# Fitting a minibinder to Peptidase M15

The binding site on Peptidase M15 from Prevotella intermedia mixes aromatic rings and aliphatic patches with charges of both signs. A binder has to cover the nonpolar surface while finding partners for the polar groups it takes away from water. Here a 94-residue minibinder faces that problem. Nothing has been assayed: all structures and effects on binding are a model's predictions.

Target sequence: MYTKLHSQKNTPFSQPLGKYFNLSELVASDTAKRNKIDNTPTKQVIENLTYLVKNILDPARQELGEPITITSGFRCRKLNTLVGGALYSKHIQGKAADIHIKSKEYGQKLFDILSKNKKVDTLLYEHNKLGTTWLHVSWNENPRNLCIRDYRV

Starting binder: MRLSEEELEREVLRRADRASPASLLAVLRAVRTGDPEVLASFFGIPPDSPRVEALLQFLGGDFDGIPPDPDESDAPVIREILRRRAEDIARILA

Backbone model:
Amino acid sequence: MYTKLHSQKNTPFSQPLGKYFNLSELVASDTAKRNKIDNTPTKQVIENLTYLVKNILDPARQELGEPITITSGFRCRKLNTLVGGALYSKHIQGKAADIHIKSKEYGQKLFDILSKNKKVDTLLYEHNKLGTTWLHVSWNENPRNLCIRDYRV
Amino acid sequence: MRLSEEELEREVLRRADRASPASLLAVLRAVRTGDPEVLASFFGIPPDSPRVEALLQFLGGDFDGIPPDPDESDAPVIREILRRRAEDIARILA
Repeated sequence: MYTKLHSQKNTPFSQPLGKYFNLSELVASDTAKRNKIDNTPTKQVIENLTYLVKNILDPARQELGEPITITSGFRCRKLNTLVGGALYSKHIQGKAADIHIKSKEYGQKLFDILSKNKKVDTLLYEHNKLGTTWLHVSWNENPRNLCIRDYRV
Repeated sequence: MRLSEEELEREVLRRADRASPASLLAVLRAVRTGDPEVLASFFGIPPDSPRVEALLQFLGGDFDGIPPDPDESDAPVIREILRRRAEDIARILA
């Protein structure tokens, strides 16, 4: 009975979204796994992630000439709440990604590349109290190109 | 009596520029949690105004990149976001 009624499976996430990124890189979350949260994207979220990849991440990866590591992409509502995301976060829609920054030189170069892309709605270069850095990048239908670099840490 | 969008934009800029770090952090927290009282007070509108919900939706994406455990050292980034969005905020308030 139990095994017969359990028909849900994790959707394969290996499908490419563009030249350099597959779906798994944009939906993977260790926090979701640890908390048994299903972070499977909807069809609309996959379309939004595809736009993000093709119009923002792929061009940046190509120009940068180095790998881009996604630390957070799509977050379902439960996951978003758990990690302290905003009620109306673009991550919920699949319109945002957070990128690991391995060095100041890498971060400055990637920020400069992304800030010139007029399809970017927001771009934030941030630090936490532990000195960890990341870039947050998003798109929206009427992009405003809000680009802020914060070096306080 | 009614302020134009340009007058509203100037008022938003003044509020962002004069806000203490603690007030800016309170705005960030209000946007994250959907707290209408703090957001409405910051912009000088009634908390039951439908414009408060419009502001929450509009600003929610702009603060996404700020750490989940913010403190007053995040205030300059919050201020800059409000300044850069002042025209759009004014349009919502109009």

Each design adds mutations to the parent, the best binder so far.

## Design 1: p.Asp64Glu and p.Asp88Glu

Binder Asp64, in helix 4, hydrogen-bonds to target Ser89 and the Lys90 backbone while resting against His91 and His136. Binder Asp88, in helix 5, only grazes target Arg144.

The binder bearing both glutamates is predicted to stick to the target far worse than the parent. No reliable pose emerges. Charge is conserved, so the extra methylene at position 64 may misplace the carboxylate, though the two mutations are not separated.

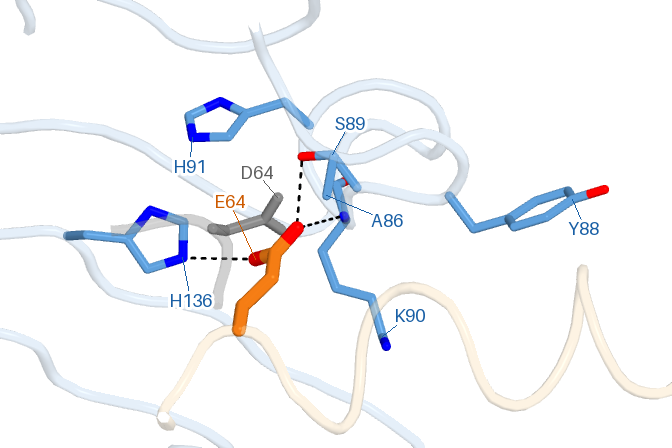
The p.Asp64Glu site near target Ser89, Lys90, His91 and His136, with the old side chain gray, the new one orange and target residues blue. Dashes in these pictures mark polar contacts in a single prediction; the text goes by what most predictions agree on, which may be fewer bonds.

## Design 2: p.Pro67Tyr and p.Arg85Tyr

Binder Pro67, in the loop between helices 4 and 5, lies against target Trp134. Binder Arg85, in helix 5, contacts target Leu146 and the like-charged Arg144.

In this model, the tyrosines appear to leave the binder much worse at binding. Tyr85 keeps both neighbors and hydrogen-bonds to target Arg144, but Tyr67 leaves Trp134 and just brushes His127. Binder Asp62 gains contacts with target Lys90 and Thr122, while binder Asp64 loses the Lys90 backbone and His136. Removing the rigid proline may shift the neighboring segment.

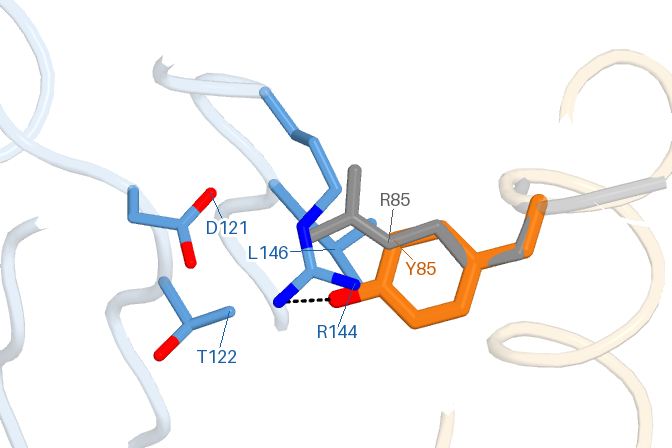
The p.Arg85Tyr site with target Asp121, Thr122, Arg144 and Leu146.

## Design 3: p.Arg32Lys and p.Asp64Tyr

Binder Arg32, in helix 2, touches target Ala86 and forms a backbone hydrogen bond with Leu87. Binder Asp64 holds target Ser89 and Lys90.

For this variant, we'd expect binding to be far weaker than the parent's. Its placement is uncertain. Lysine could keep a backbone bond, so suspicion falls on the bulky tyrosine replacing a small carboxylate.

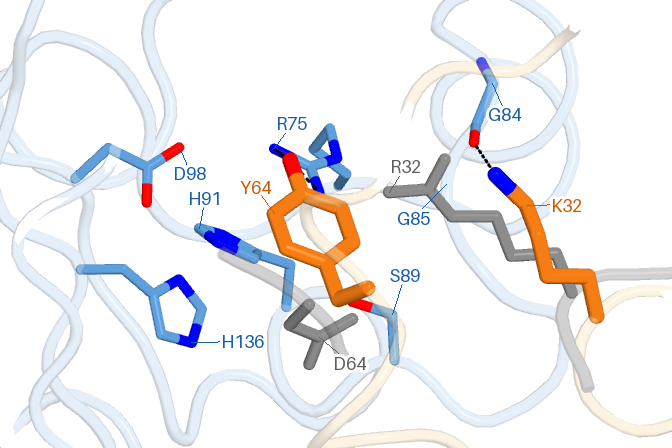
The p.Asp64Tyr and p.Arg32Lys sites with target Gly84, Gly85, Ser89, His91 and His136.

## Design 4: p.Gly65Tyr and p.Ile66Leu

In the binder's loop, Gly65 hydrogen-bonds through its backbone to target Trp134, and Ile66 lightly touches target Leu124 and Glu126.

Compared with the parent, this binder shows a predicted loss of affinity. Tyr65 meets target Glu126 but gives up the Trp134 bond, and Leu66 skims Glu126 and Trp134. That bond may require a backbone shape that glycine adopts most easily.

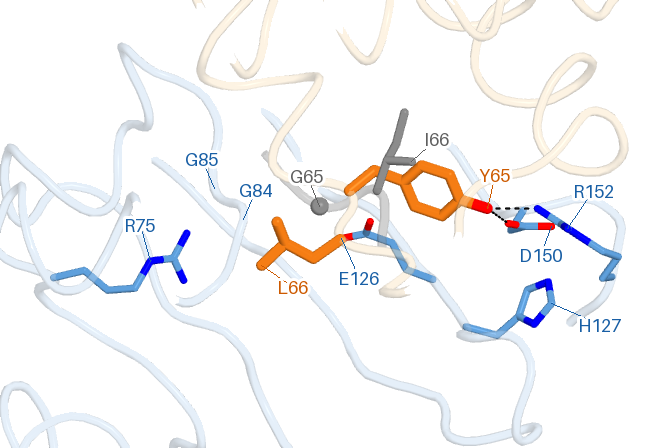
The p.Gly65Tyr and p.Ile66Leu sites with target Glu126, His127, Asp150 and Arg152.

## Design 5: p.Leu56Phe and p.Arg84Trp

Binder Leu56, in helix 4, sits against target Tyr88, and binder Arg84, in helix 5, against target Leu146.

This variant's affinity is estimated to be far lower than the parent's. The model finds no dependable arrangement. Either ring might fit poorly where an aliphatic chain lay.

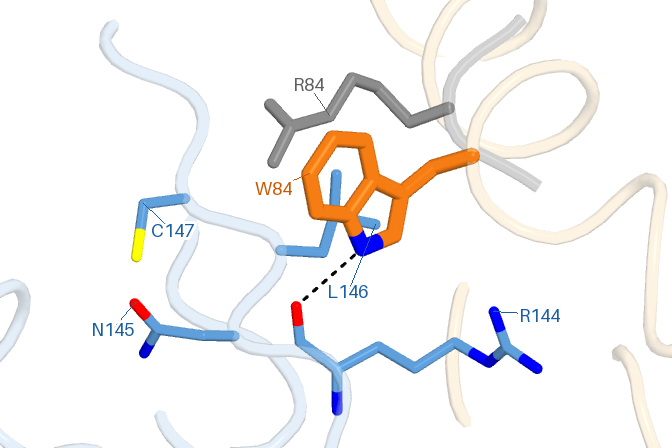
The p.Arg84Trp site with target Arg144, Asn145, Leu146 and Cys147.

## Design 6: p.Asp64Val and p.Arg84Lys

Binder Asp64 bonds to target Ser89 and Lys90, while binder Arg84 covers target Leu146.

The binder bearing these mutations is expected to stick far less well than the parent. No convincing complex forms. Valine's side chain cannot accept hydrogen bonds, a likely cost, though the shorter lysine may also contribute.

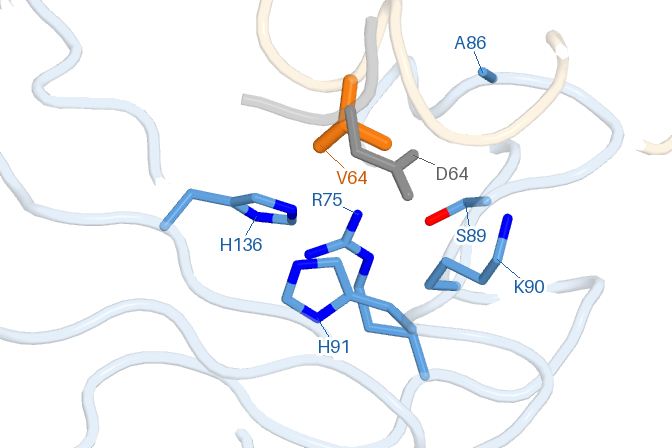
The p.Asp64Val site with target Ser89, Lys90, His91 and His136.

## Design 7: p.Gly61Ala and p.Asp64Phe

Binder Gly61, in helix 4, just reaches target Tyr88, Lys90, Thr122 and His136. One turn along, binder Asp64 lies beside target Ser89 and His91.

In this model, the pair appears to leave the binder much poorer at binding, without a trustworthy pose. Glutamate, tyrosine, valine and phenylalanine at position 64 now share this result. Each comes with another mutation, but the pattern suggests that both aspartate's length and its carboxylate matter.

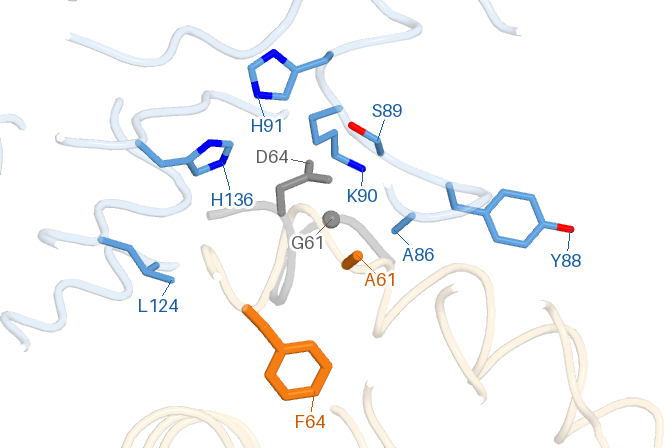
The p.Asp64Phe and p.Gly61Ala variant laid onto the parent's pose, with target Tyr88, Ser89, Lys90, His91 and His136.

## Design 8: p.Pro68Ala and p.Ser73Gly

Binder Pro68, in the loop, grazes target Val83. Binder Ser73, early in helix 5, makes a backbone hydrogen bond to target Arg152.

For this variant, we'd expect binding to be stronger than the parent's. Ala68 has no persistent target contact, and the Gly73 backbone bonds to target Tyr151. Added flexibility from either mutation may help helix 5 settle. This design becomes the parent.

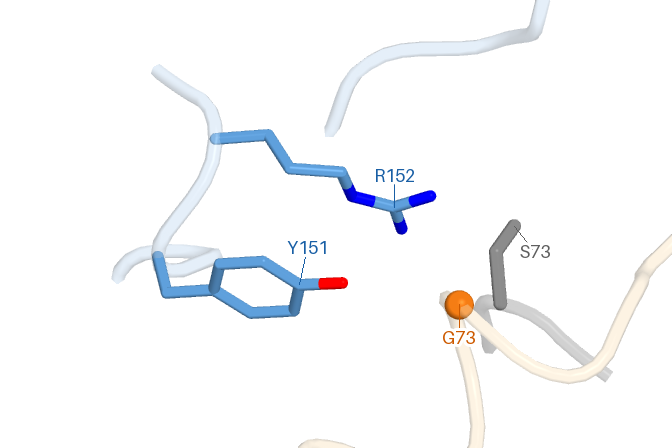
The p.Ser73Gly site with target Tyr151 and Arg152.

## Design 9: p.Gln57Arg and p.Ala90Gly

Binder Gln57, in helix 4, leans on target Tyr88. Binder Ala90, in helix 5, makes no lasting target contact.

Compared with the parent, this binder shows a computed gain in affinity. Arg57 still leans on target Tyr88, and Gly90 stays clear of the target. A cation–π interaction with the ring is plausible, but the contacts do not establish the cause. Both mutations are carried forward.

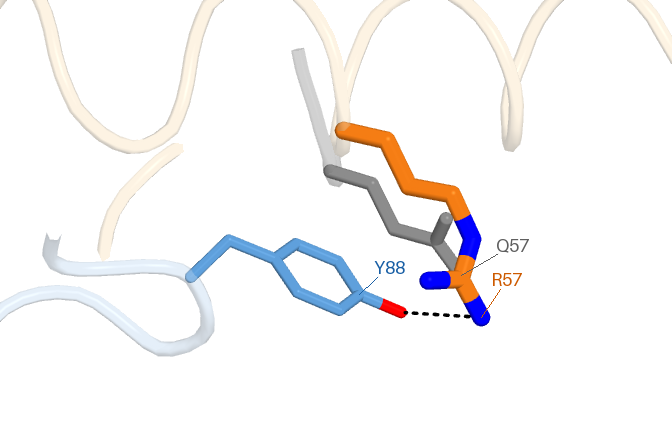
The p.Gln57Arg site with target Tyr88.

## Design 10: p.Ala54Glu and p.Leu56Met

Both positions lie in binder helix 4, where Ala54 has no regular target partner and Leu56 meets target Tyr88.

The variant's affinity is estimated to be far below the parent's. Its pose is unresolved. The added charge or the more flexible methionine could unsettle this helix.

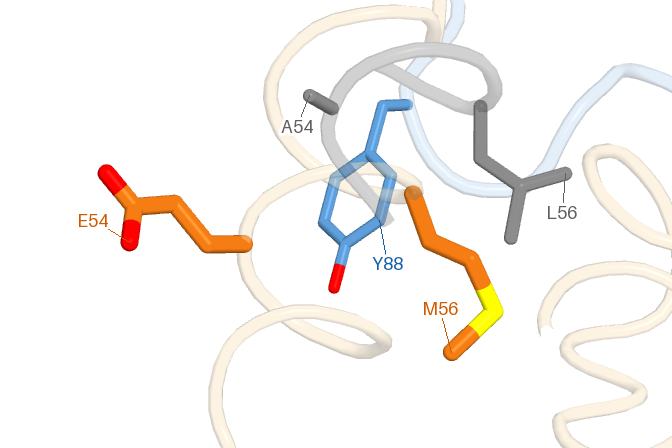
The p.Leu56Met and p.Ala54Glu sites with target Tyr88.

## Design 11: p.Leu56Met and p.Asp74Ser

Binder Leu56 contacts target Tyr88. Binder Asp74, in helix 5, forms a salt bridge with target Arg152, close to the acidic Glu126 and Asp150.

This binder is predicted to stick much worse than the parent. Met56 stays on target Tyr88, but Ser74 hardly reaches Arg152, which pairs with binder Asp71 instead. Binder Arg85 loses the hydrogen bond it makes to the target Arg144 backbone in the parent. The original salt bridge may outweigh the nearby repulsion, although methionine confounds the comparison.

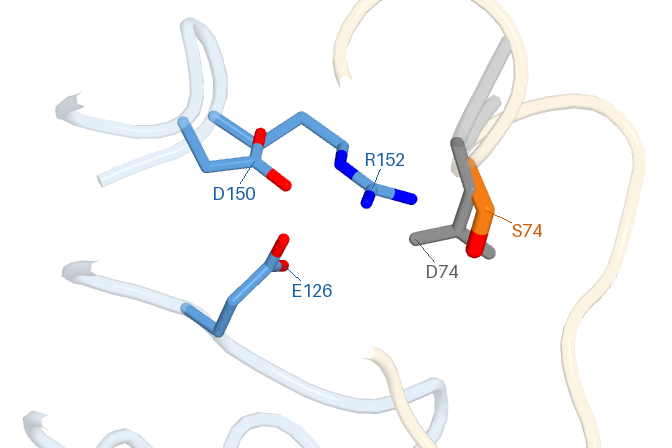
The p.Asp74Ser site with target Glu126, Asp150 and Arg152.

## Design 12: p.Leu8Ala and p.Leu56Met

Binder Leu8, in helix 1, makes no steady target contact, whereas binder Leu56 rests on target Tyr88.

In this model, the mutations appear to leave the binder far worse at binding. Ala8 remains off the interface and Met56 still touches target Tyr88, yet binder Arg85 again loses its bond to the target Arg144 backbone. Local contacts do not explain so large an effect.

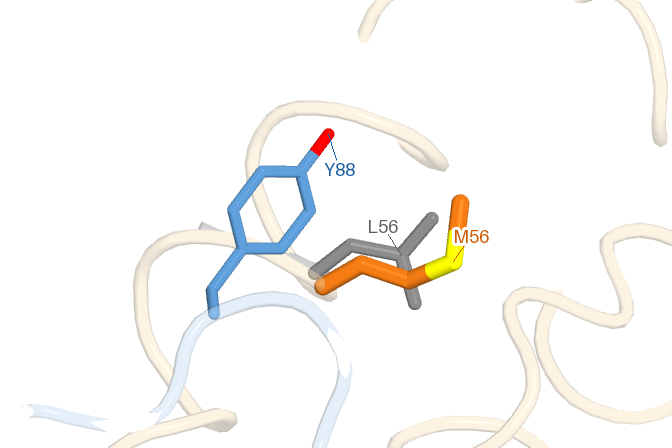
The p.Leu56Met site with target Tyr88.

## Design 13: p.Leu8Ala and p.Ile66Leu

Binder Leu8 has no target partner, and binder Ile66 skims target Leu124, Glu126 and Trp134.

For this variant, we'd expect binding on par with the parent's. Ala8 stays off the interface, while Leu66 fits more closely against target Leu124 and Glu126 without evident benefit. The parent is retained. Both mutations seem tolerated, which points toward Met56 in design 12 and Tyr65 in design 4 as the likelier liabilities.

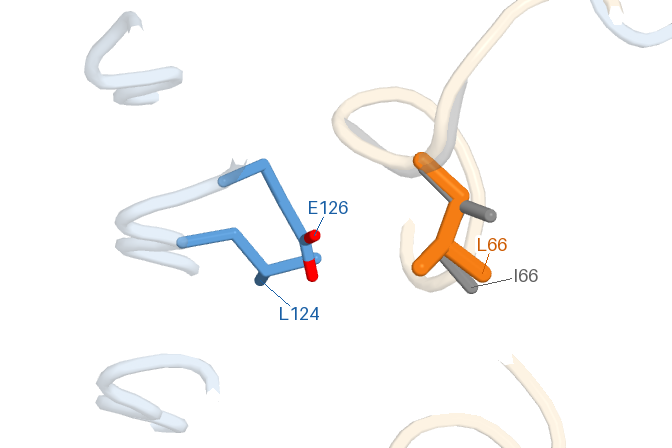
The p.Ile66Leu site with target Leu124 and Glu126.

## Design 14: p.Pro67Leu and p.Asp74Gly

Binder Pro67 nestles against target Asn128 and Trp134, and binder Asp74 pairs with target Arg152.

Compared with the parent, this binder shows a large predicted loss of affinity. It cannot be placed reliably. Losing loop rigidity, the salt bridge or both would be consistent with designs 2 and 11.

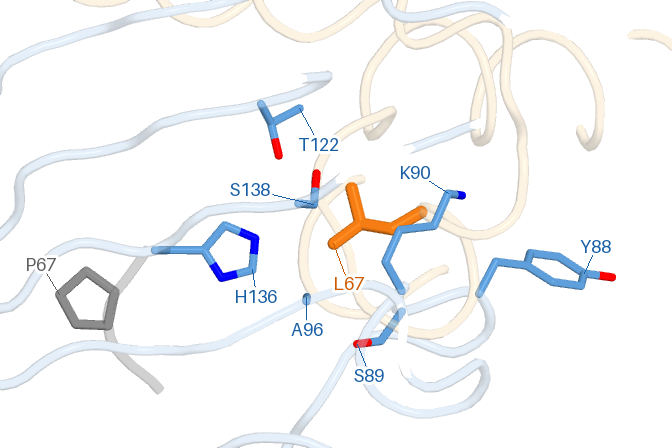
The p.Pro67Leu variant laid onto the parent's pose, with target Tyr88, Ser89, Lys90 and His136.

## Design 15: p.Gly65Asn and p.Arg85Glu

The binder's Gly65 backbone bonds to target Trp134. Binder Arg85 bonds to the target Arg144 backbone and contacts Leu146.

This variant's affinity is estimated to be much lower than the parent's, and no credible pose appears. Glutamate might complement target Arg144, but its carboxylate cannot donate a hydrogen bond. Asparagine, like tyrosine earlier, may also distort the loop.

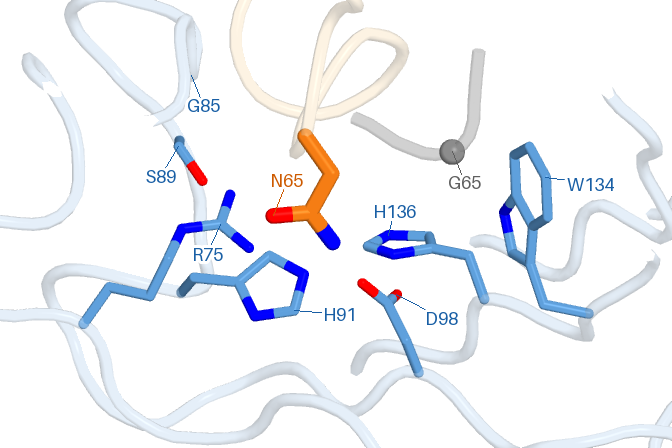
The p.Gly65Asn variant laid onto the parent's pose, with target Ser89, His91, Trp134 and His136.

## What this target asks of a binder

Design 9 is the best overall, carrying p.Gln57Arg, p.Pro68Ala, p.Ser73Gly and p.Ala90Gly. Its modelled interface is confident, and its predicted binding is far better than the starting binder's.

Final binder: MRLSEEELEREVLRRADRASPASLLAVLRAVRTGDPEVLASFFGIPPDSPRVEALLRFLGGDFDGIPADPDEGDAPVIREILRRRAEDIGRILA

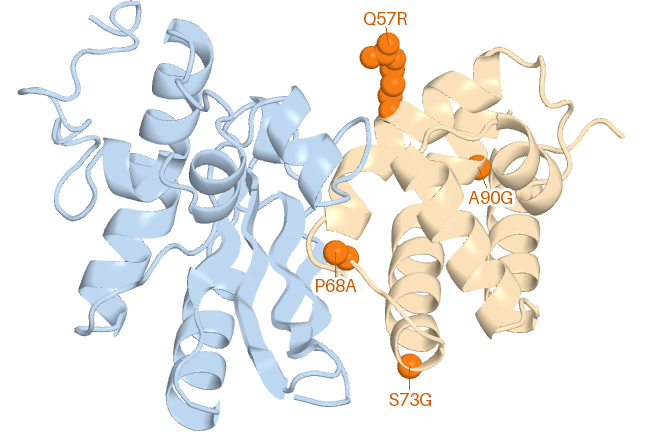
The final complex, with the target pale blue, the binder pale orange and side chains that differ from the start as orange spheres.

In binder helix 4, the predictions favor a short carboxylate at position 64 for target Ser89 and Lys90, with branched Leu56 and long, cationic Arg57 against target Tyr88. In the loop, they favor Gly65 and Pro67 beside target Trp134, while position 66 accepts isoleucine or leucine.

In binder helix 5, they favor Gly73, whose backbone bonds to target Tyr151 and Arg152 in the final model, and acidic Asp74 opposite Arg152. Binder Arg84 and Arg85 cover target Leu146 and bond to the backbones of Cys147 and Arg144, respectively.

The predictions argue against replacing binder Asp64, adding a side chain at 65, putting methionine or phenylalanine at 56, or removing Pro67 or the charge at 74. Because every design pairs two mutations, these preferences for individual positions remain inferences.